# Fitting an antibody to a charged face of a HicA family toxin

This site mixes charged side chains with histidines, exposed backbone and small hydrophobic patches, so a binder must compensate polar groups for the water it displaces. The target is a type II toxin-antitoxin system HicA family toxin from a Candidatus Woesearchaeota archaeon, and the binder is an antibody Fv.

Target sequence: MKIPRNISGIEVIKVLVKYYGWEVYRRQGSHVTLKKRSEVEILTVPLHFQLDIGTFLAILRKANIEKEDFLKKL

Starting antibody: VH: EVQLQQSGAELVRPGASVKLSCTASGFTISNGYVHWVKQRPEQGLEWIGRIYPGDGDTRYAPKFQDKATITADTSSNTAYLQLSSLTSEDTAVYYCTRHYYGANDFEDYWGQGTTLTVSS VL: DIQMTQTTSSLSASLGDRVTISCRASQDIDYVVNWYQQKPDGTVKLLIYYADDLASGVPSRFSGSGSGTDYSLTISNLEQEDIATYFCQQYYDKPWTFGGGTKLEIK

Predicted structure:
Amino acid sequence: MKIPRNISGIEVIKVLVKYYGWEVYRRQGSHVTLKKRSEVEILTVPLHFQLDIGTFLAILRKANIEKEDFLKKL
Amino acid sequence: EVQLQQSGAELVRPGASVKLSCTASGFTISNGYVHWVKQRPEQGLEWIGRIYPGDGDTRYAPKFQDKATITADTSSNTAYLQLSSLTSEDTAVYYCTRHYYGANDFEDYWGQGTTLTVSS
Amino acid sequence: DIQMTQTTSSLSASLGDRVTISCRASQDIDYVVNWYQQKPDGTVKLLIYYADDLASGVPSRFSGSGSGTDYSLTISNLEQEDIATYFCQQYYDKPWTFGGGTKLEIK
């Protein structure tokens, strides 16, 4: 399943919040920090209109989310 | 019509700094990434880093972290690469490139390259 | 860092030939690879993105394939204008890295 070519940071945040239990913690300029009560990790998501694929995949790895499962929620 | 125009060749002495420019025409750089790439004949192509000009967010390859500074000016549609403390290892051709998904097209353009020569 | 290896540094072929240029990543990169053409004058142009998608304005005689760690660029029906060096480039994880290049000559 190919990664969509124009995933935005806002779309990633929405899916993380809606389906994976992450919460917006704060905004630092054009980056948003998310945290999840059951995790020690925090996520930082750039508010870019077209998130580069490497950044998108790194966010999923840090969140321990399978790429295919995430893409179904877009 | 669409292009990245880079500044002209530079001849500089070791220890100096230089600032290379990359101006876009036919599109606006603020909604995509501008990347810088170094090319030497024996070393191939090396990614230096990138900027998202819309918010100034930068990322660098570790080997360039203390060598390069990437900036952009969205009002002039121009990205910049500054290289400091120049040595002979910095002699190369430097390319700027853009990676952007347009409405119906993928856009990946390279500038013509800027030759930097660092010589005593 | 992810290493990209193009084991063939140069090859010669005849007009009309079909050639395949290979690229291997040091880990699975999930199709996140581009192919670039650099002409002798230094001009660089994207040919293939995301392993097998043809870039706008690129002739259909260029194609990409592969998966996992192994990727290929195929050029069918070689033309004189195809004299160039071809690079693969991964953008799966930073820093982005390039293969060493394959120089194509027409004999």

All structures and binding effects here are computed, not measured. Numbering is sequential along each chain and follows no antibody scheme. Each design modifies the best so far, the incumbent, and is compared with it.

## The third CDR loops

What does light-chain Lys94Tyr + Trp96Tyr do?

Result: The design ranks far better and becomes the incumbent. Tyr94 trades lysine's salt bridge with target Asp52 for a hydrogen bond, still bonds to target Thr55, and rests against target Gly54. Where tryptophan had no steady contact, Tyr96 hydrogen-bonds to target Asp52 and the Gly54 backbone. Combining polar bonds with ring packing probably helps, though neither mutation is tested alone.

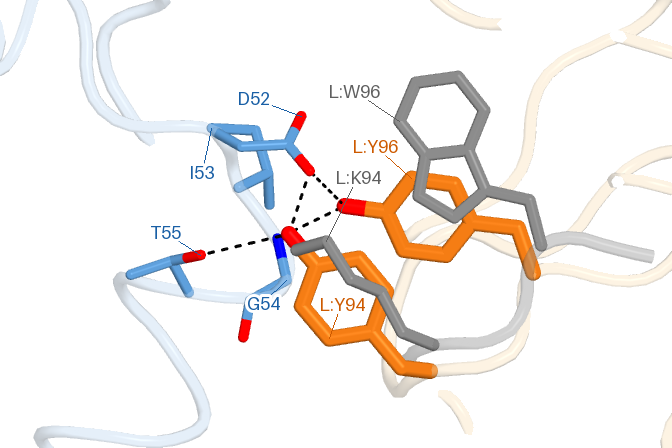
Light-chain Lys94Tyr + Trp96Tyr near target Asp52 to Thr55, with old side chains gray, new ones orange and target residues blue. Dashes in these pictures mark polar contacts in a single prediction; a bond that most other predictions lack is treated as absent in the text.

How does light-chain Tyr92Ile fare?

Result: Predicted binding is far weaker. Tyr92 lies against target Leu57 and Arg61, and its backbone bonds to that arginine. Isoleucine yields no reliable model of the complex, so a need for the broad ring is only an inference.

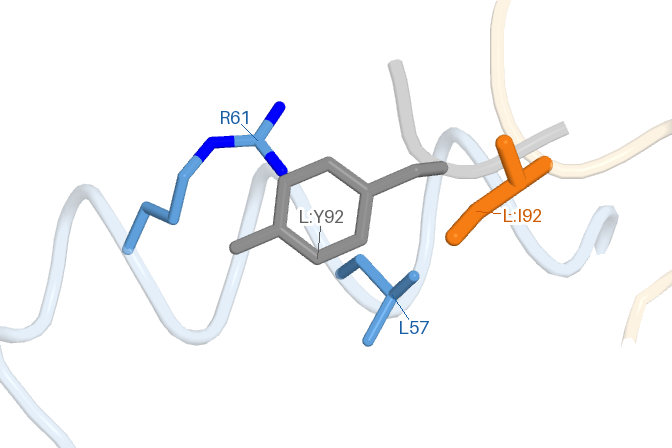
Light-chain Tyr92Ile beside target Leu57 and Arg61.

What about heavy-chain Phe106Asp?

Result: The mutation is computed to be favorable and is carried forward. Phenylalanine only leans on target Arg5, whereas aspartate forms a salt bridge with it, suggesting that charge pairing pays here.

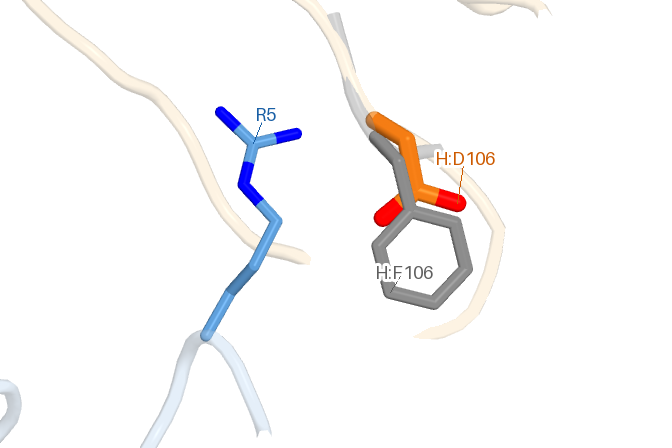
Heavy-chain Phe106Asp beside target Arg5.

## The target's histidines and outlying lysines

What follows from heavy-chain Tyr33Gly + light-chain Asp30Gly?

Result: This design ranks far worse. It removes a tyrosine that hydrogen-bonds to target His48 and covers target Leu51 and Asp52, along with an aspartate paired with target Lys67. The antibody can no longer be placed with confidence, and either loss could be responsible.

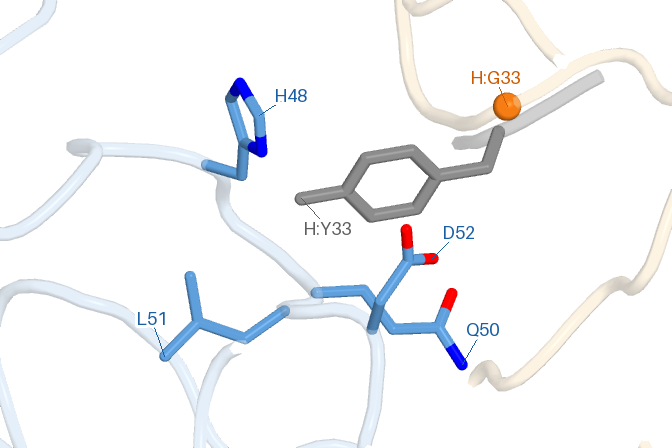
Heavy-chain Tyr33Gly near target His48, Gln50, Leu51 and Asp52.

How does heavy-chain Tyr52Asp + Tyr101Gly + light-chain Tyr49Phe compare?

Result: It is predicted to impair binding. Heavy-chain Tyr52 packed against target His48 and bonded to the Phe49 backbone; the aspartate instead hydrogen-bonds to target Ser30 and His48. The other mutated positions lose their packing against target Arg5. The antibody shifts and heavy-chain Tyr33 loses contacts, which may outweigh the new bonds.

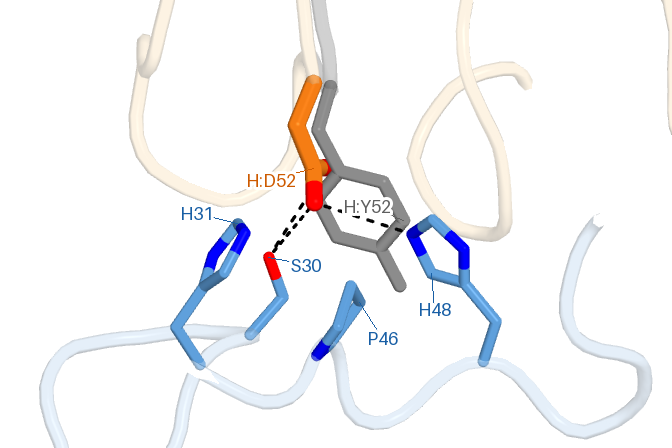
Heavy-chain Tyr52Asp near target Ser30, His31 and His48, with the old binder laid onto the new pose.

What does light-chain Asp30Ile change?

Result: Predicted binding is weaker. Isoleucine still touches target Lys67 but cannot form the salt bridge. That pairing seems worth more than relief from the like charge of nearby target Glu68.

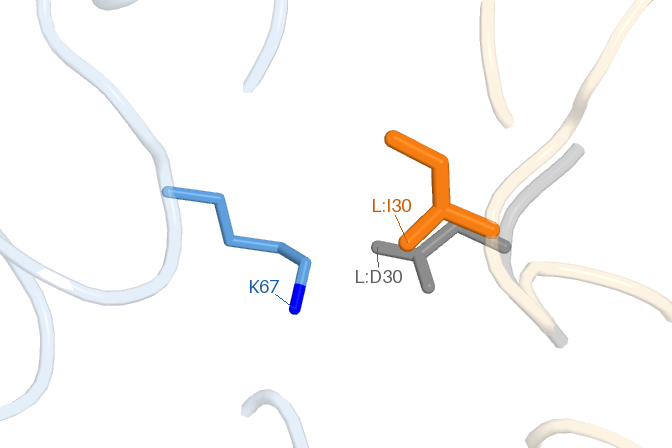
Light-chain Asp30Ile beside target Lys67.

## The target's N-terminal segment

What happens with heavy-chain Tyr52Ile + light-chain Tyr50Glu + Asp53Glu?

Result: The combination is computed to be strongly unfavorable. It removes rings from target His48 and from target Lys2 and Ile3, while lengthening an acid paired with that lysine. No dependable bound structure emerges, leaving the cause unresolved.

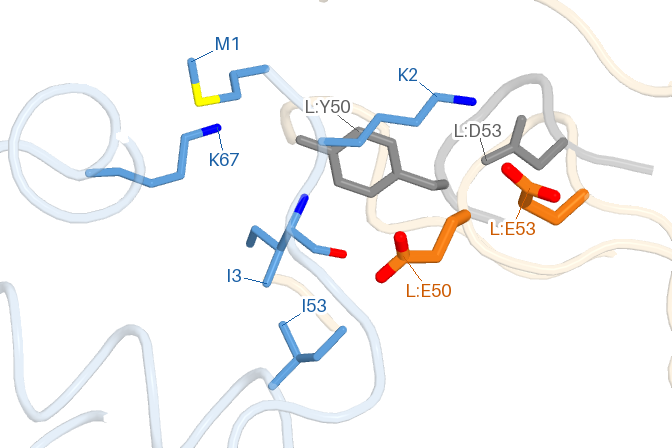
Light-chain Tyr50Glu + Asp53Glu near target Met1, Lys2 and Ile3.

And heavy-chain Tyr101Arg + light-chain Tyr50Leu?

Result: It ranks far worse. Tyr101 packed against target Arg5, whereas arginine only grazes target Asn6, Phe49 and Gln50. Leucine keeps little of Tyr50's contact with target Lys2 and Ile3. Lost packing and added positive charge near a basic segment may both contribute.

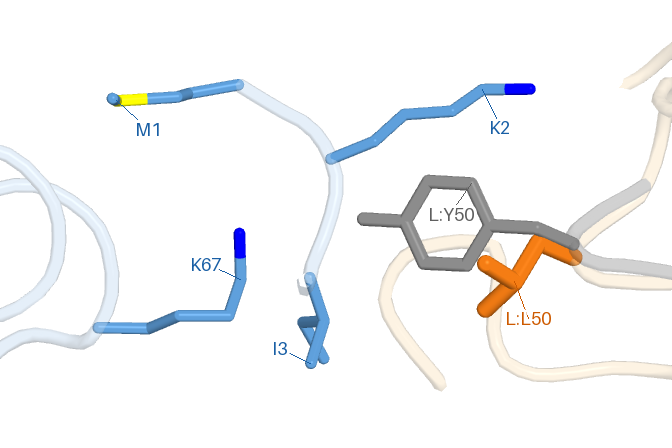
Light-chain Tyr50Leu near target Met1, Lys2 and Ile3.

Where does heavy-chain Asp106Tyr + light-chain Tyr49Phe rank?

Result: It ranks worse than the incumbent. Both new rings contact target Arg5, but the aspartate's salt bridge is gone. This fits the earlier gain from Asp106, although losing the Tyr49 hydroxyl could also matter.

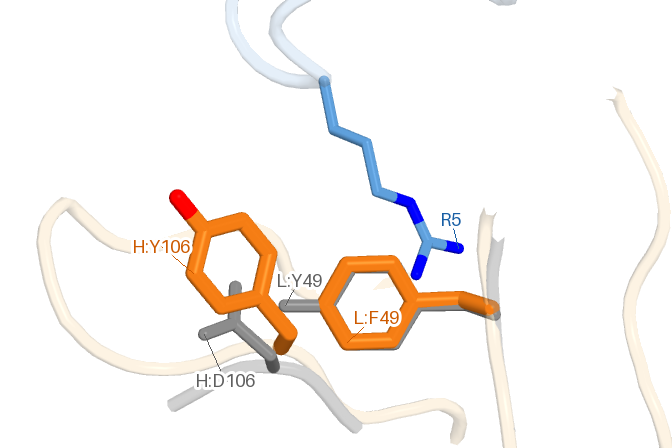
Heavy-chain Asp106Tyr + light-chain Tyr49Phe around target Arg5.

## Target Asp52 and its surroundings

What is the effect of light-chain Asp93Thr?

Result: Predicted binding is about the same, and the incumbent stays. A hydrogen bond replaces the salt bridge to target Arg61, and heavy-chain Arg50 loses its bridge to target Asp52. A neutral polar side chain appears adequate at light-chain position 93.

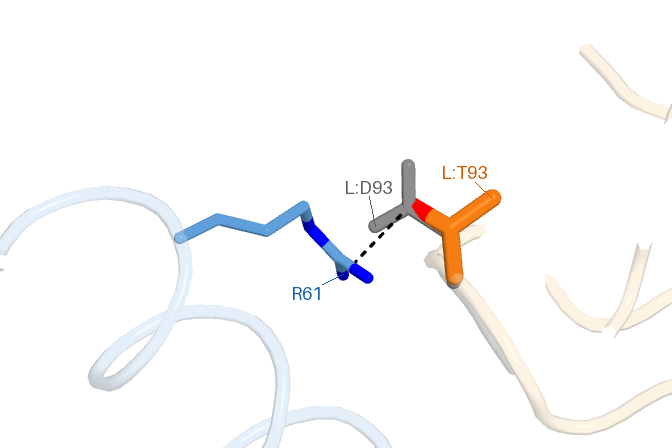
Light-chain Asp93Thr beside target Arg61.

How does heavy-chain His35Arg fare?

Result: It is computed to be unfavorable. Histidine scarcely reaches target Asp52, while arginine makes a salt bridge with it. However, hydrogen bonds to target His31, Thr55 and Arg61 disappear elsewhere, suggesting that the longer side chain disturbs the existing fit.

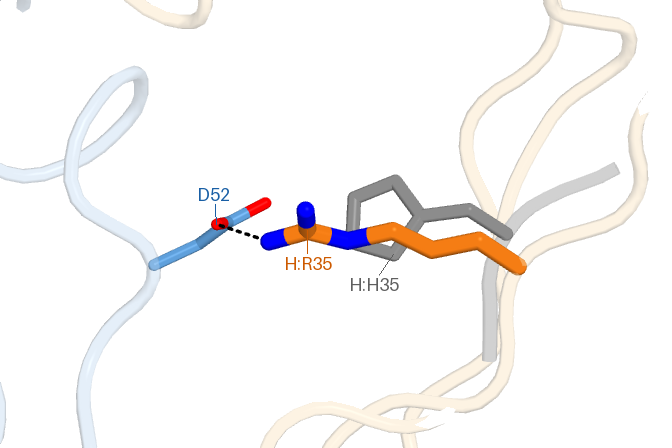
Heavy-chain His35Arg beside target Asp52.

What comes of light-chain Tyr96Arg?

Result: The design ranks worse. Arginine pairs with target Asp52 but gives up tyrosine's contacts with target Gly54. Heavy-chain Arg50 also loses its bonds to target Asp52 and Thr55, so the arginines may be competing for one carboxylate.

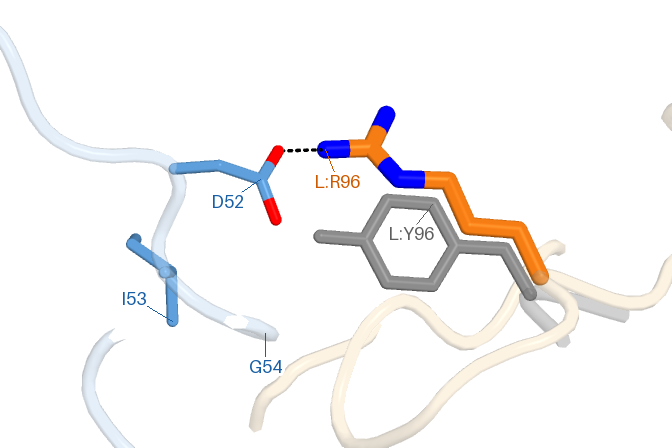
Light-chain Tyr96Arg near target Asp52, Ile53 and Gly54.

What about heavy-chain Tyr52Asn + light-chain Tyr96His?

Result: The pair is predicted to impair binding greatly. Asparagine replaces ring packing at target His48 with hydrogen bonds to that residue and the target Ser30 backbone. The new histidine makes no lasting contact, and heavy-chain Arg50 again loses its bonds. Smaller polar groups apparently cannot replace both tyrosines at once.

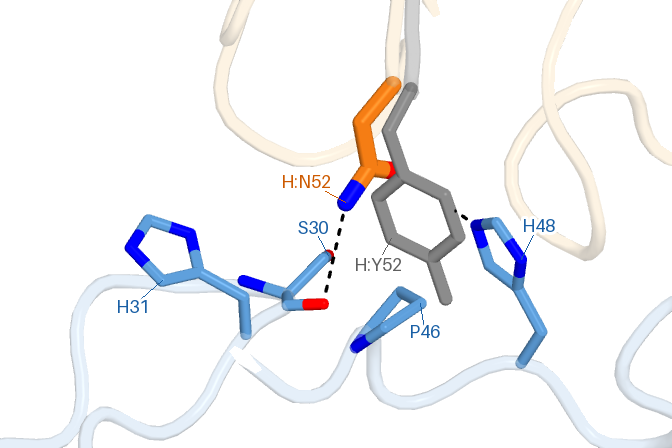
Heavy-chain Tyr52Asn near target Ser30, His31 and His48, with the old binder superimposed on the new pose.

## CDR-H3 and the neighboring light-chain loops

How does light-chain Tyr50Leu + Tyr91Leu compare?

Result: Predicted binding is much weaker. Leu50 offers a backbone hydrogen bond to target Lys2 in place of tyrosine's packing, and Leu91 only brushes target Ile53, which Tyr91 covered. Heavy-chain bonds to target His31 and Thr55 also vanish. The mutations' separate costs are unknown.

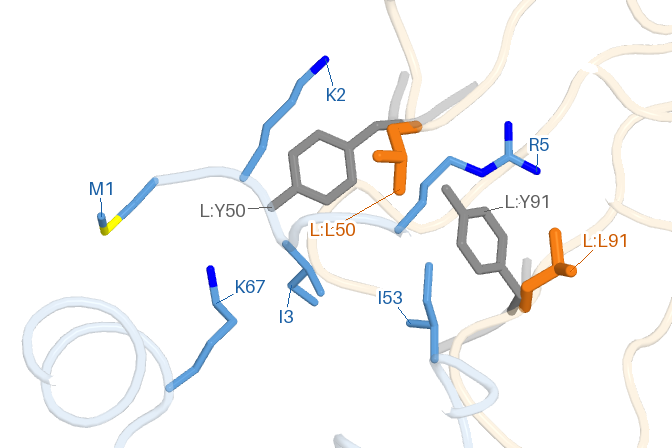
Light-chain Tyr50Leu + Tyr91Leu near target Lys2, Ile3 and Ile53.

What does heavy-chain Tyr101Gln do?

Result: It ranks about level with the incumbent and is not kept. Contacts with target Arg5 and Gln50 give way to packing and a hydrogen bond at target Asn6, apparently an even exchange.

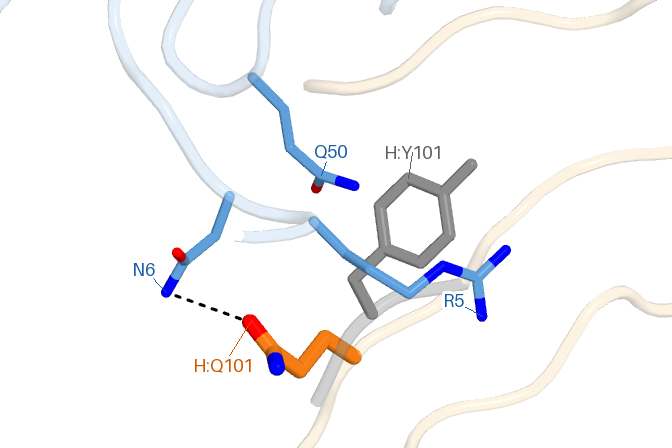
Heavy-chain Tyr101Gln near target Arg5, Asn6 and Gln50.

What happens with heavy-chain Gly102Gln + light-chain Tyr50Ala + Ala55Glu?

Result: The design is predicted to improve binding and becomes the incumbent. From positions that lacked steady contacts, Glu55 forms a salt bridge with target Arg5 and Gln102 grazes target Gln50. Ala50 gives up tyrosine's contacts with target Met1, Lys2 and Ile3. The new bridge plausibly drives the gain, but no design isolates it.

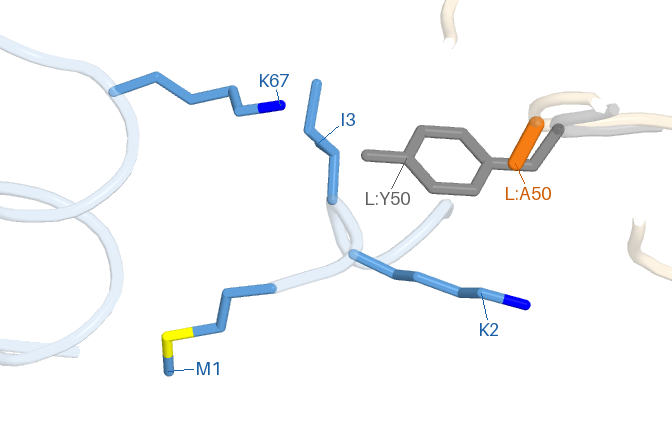
Light-chain Tyr50Ala near target Met1, Lys2 and Ile3.

What is the effect of heavy-chain His99Asn?

Result: Predicted binding is essentially unchanged, so histidine stays. Neither side chain engages the target consistently, which probably explains the indifference.

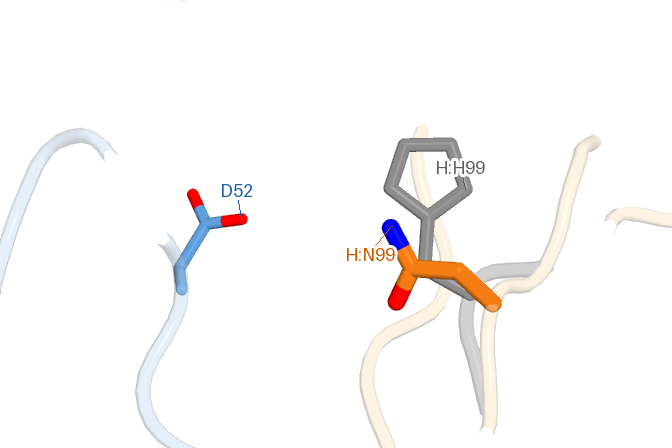
Heavy-chain His99Asn near target Asp52.

How does light-chain Asp53Tyr + Tyr94Val fare?

Result: It ranks worse. Tyr53 replaces a salt bridge to target Lys2 with packing, while Val94 loses tyrosine's contacts with target Asp52, Gly54 and Thr55. Hydrogen bonds elsewhere also break, and either mutation may contribute.

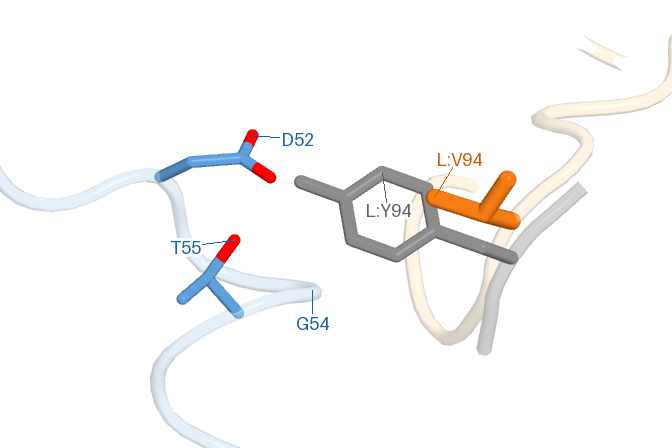
Light-chain Tyr94Val near target Asp52, Gly54 and Thr55.

## The whole interface

The best design carries heavy-chain Gly102Gln + Phe106Asp and light-chain Tyr50Ala + Ala55Glu + Lys94Tyr + Trp96Tyr. It ranks far better than the start, and its interface is predicted with confidence.

Final antibody: VH: EVQLQQSGAELVRPGASVKLSCTASGFTISNGYVHWVKQRPEQGLEWIGRIYPGDGDTRYAPKFQDKATITADTSSNTAYLQLSSLTSEDTAVYYCTRHYYQANDDEDYWGQGTTLTVSS VL: DIQMTQTTSSLSASLGDRVTISCRASQDIDYVVNWYQQKPDGTVKLLIYAADDLESGVPSRFSGSGSGTDYSLTISNLEQEDIATYFCQQYYDYPYTFGGGTKLEIK

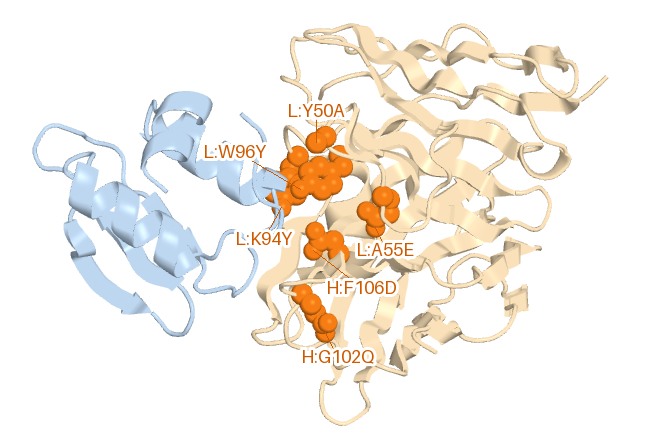
The final complex, with the target pale blue, the binder pale orange and side chains that differ from the start as orange spheres.

The predictions favor tyrosines at light-chain 94 and 96, which hydrogen-bond and pack around target Asp52 and Gly54, with heavy-chain Arg50 supplying the countercharge. They also favor acids facing the target's basic residues: light-chain Asp30 at Lys67, light-chain Asp52 and Asp53 at Lys2, and light-chain Glu55 and heavy-chain Asp106 at Arg5. Of these, only Asp30 and Asp106 are tested alone, and in the final model Asp106 packs against the arginine while Glu55 holds the salt bridge.

Light-chain Tyr92, against target Leu57, is the ring best supported by a single mutation. Combined mutations suggest also keeping heavy-chain Tyr33 and Tyr52 around target His48, and light-chain Tyr91 on target Ile53. There is latitude for threonine at light-chain 93, asparagine at heavy-chain 99 and glutamine at heavy-chain 101, and light-chain Tyr50 is dispensable in at least one combination.

The predictions disfavor extra arginines around target Asp52, trading salt bridges to the target's basic residues for packing alone, and shrinking the central tyrosines. A new contact seems to help most when the surrounding ones survive.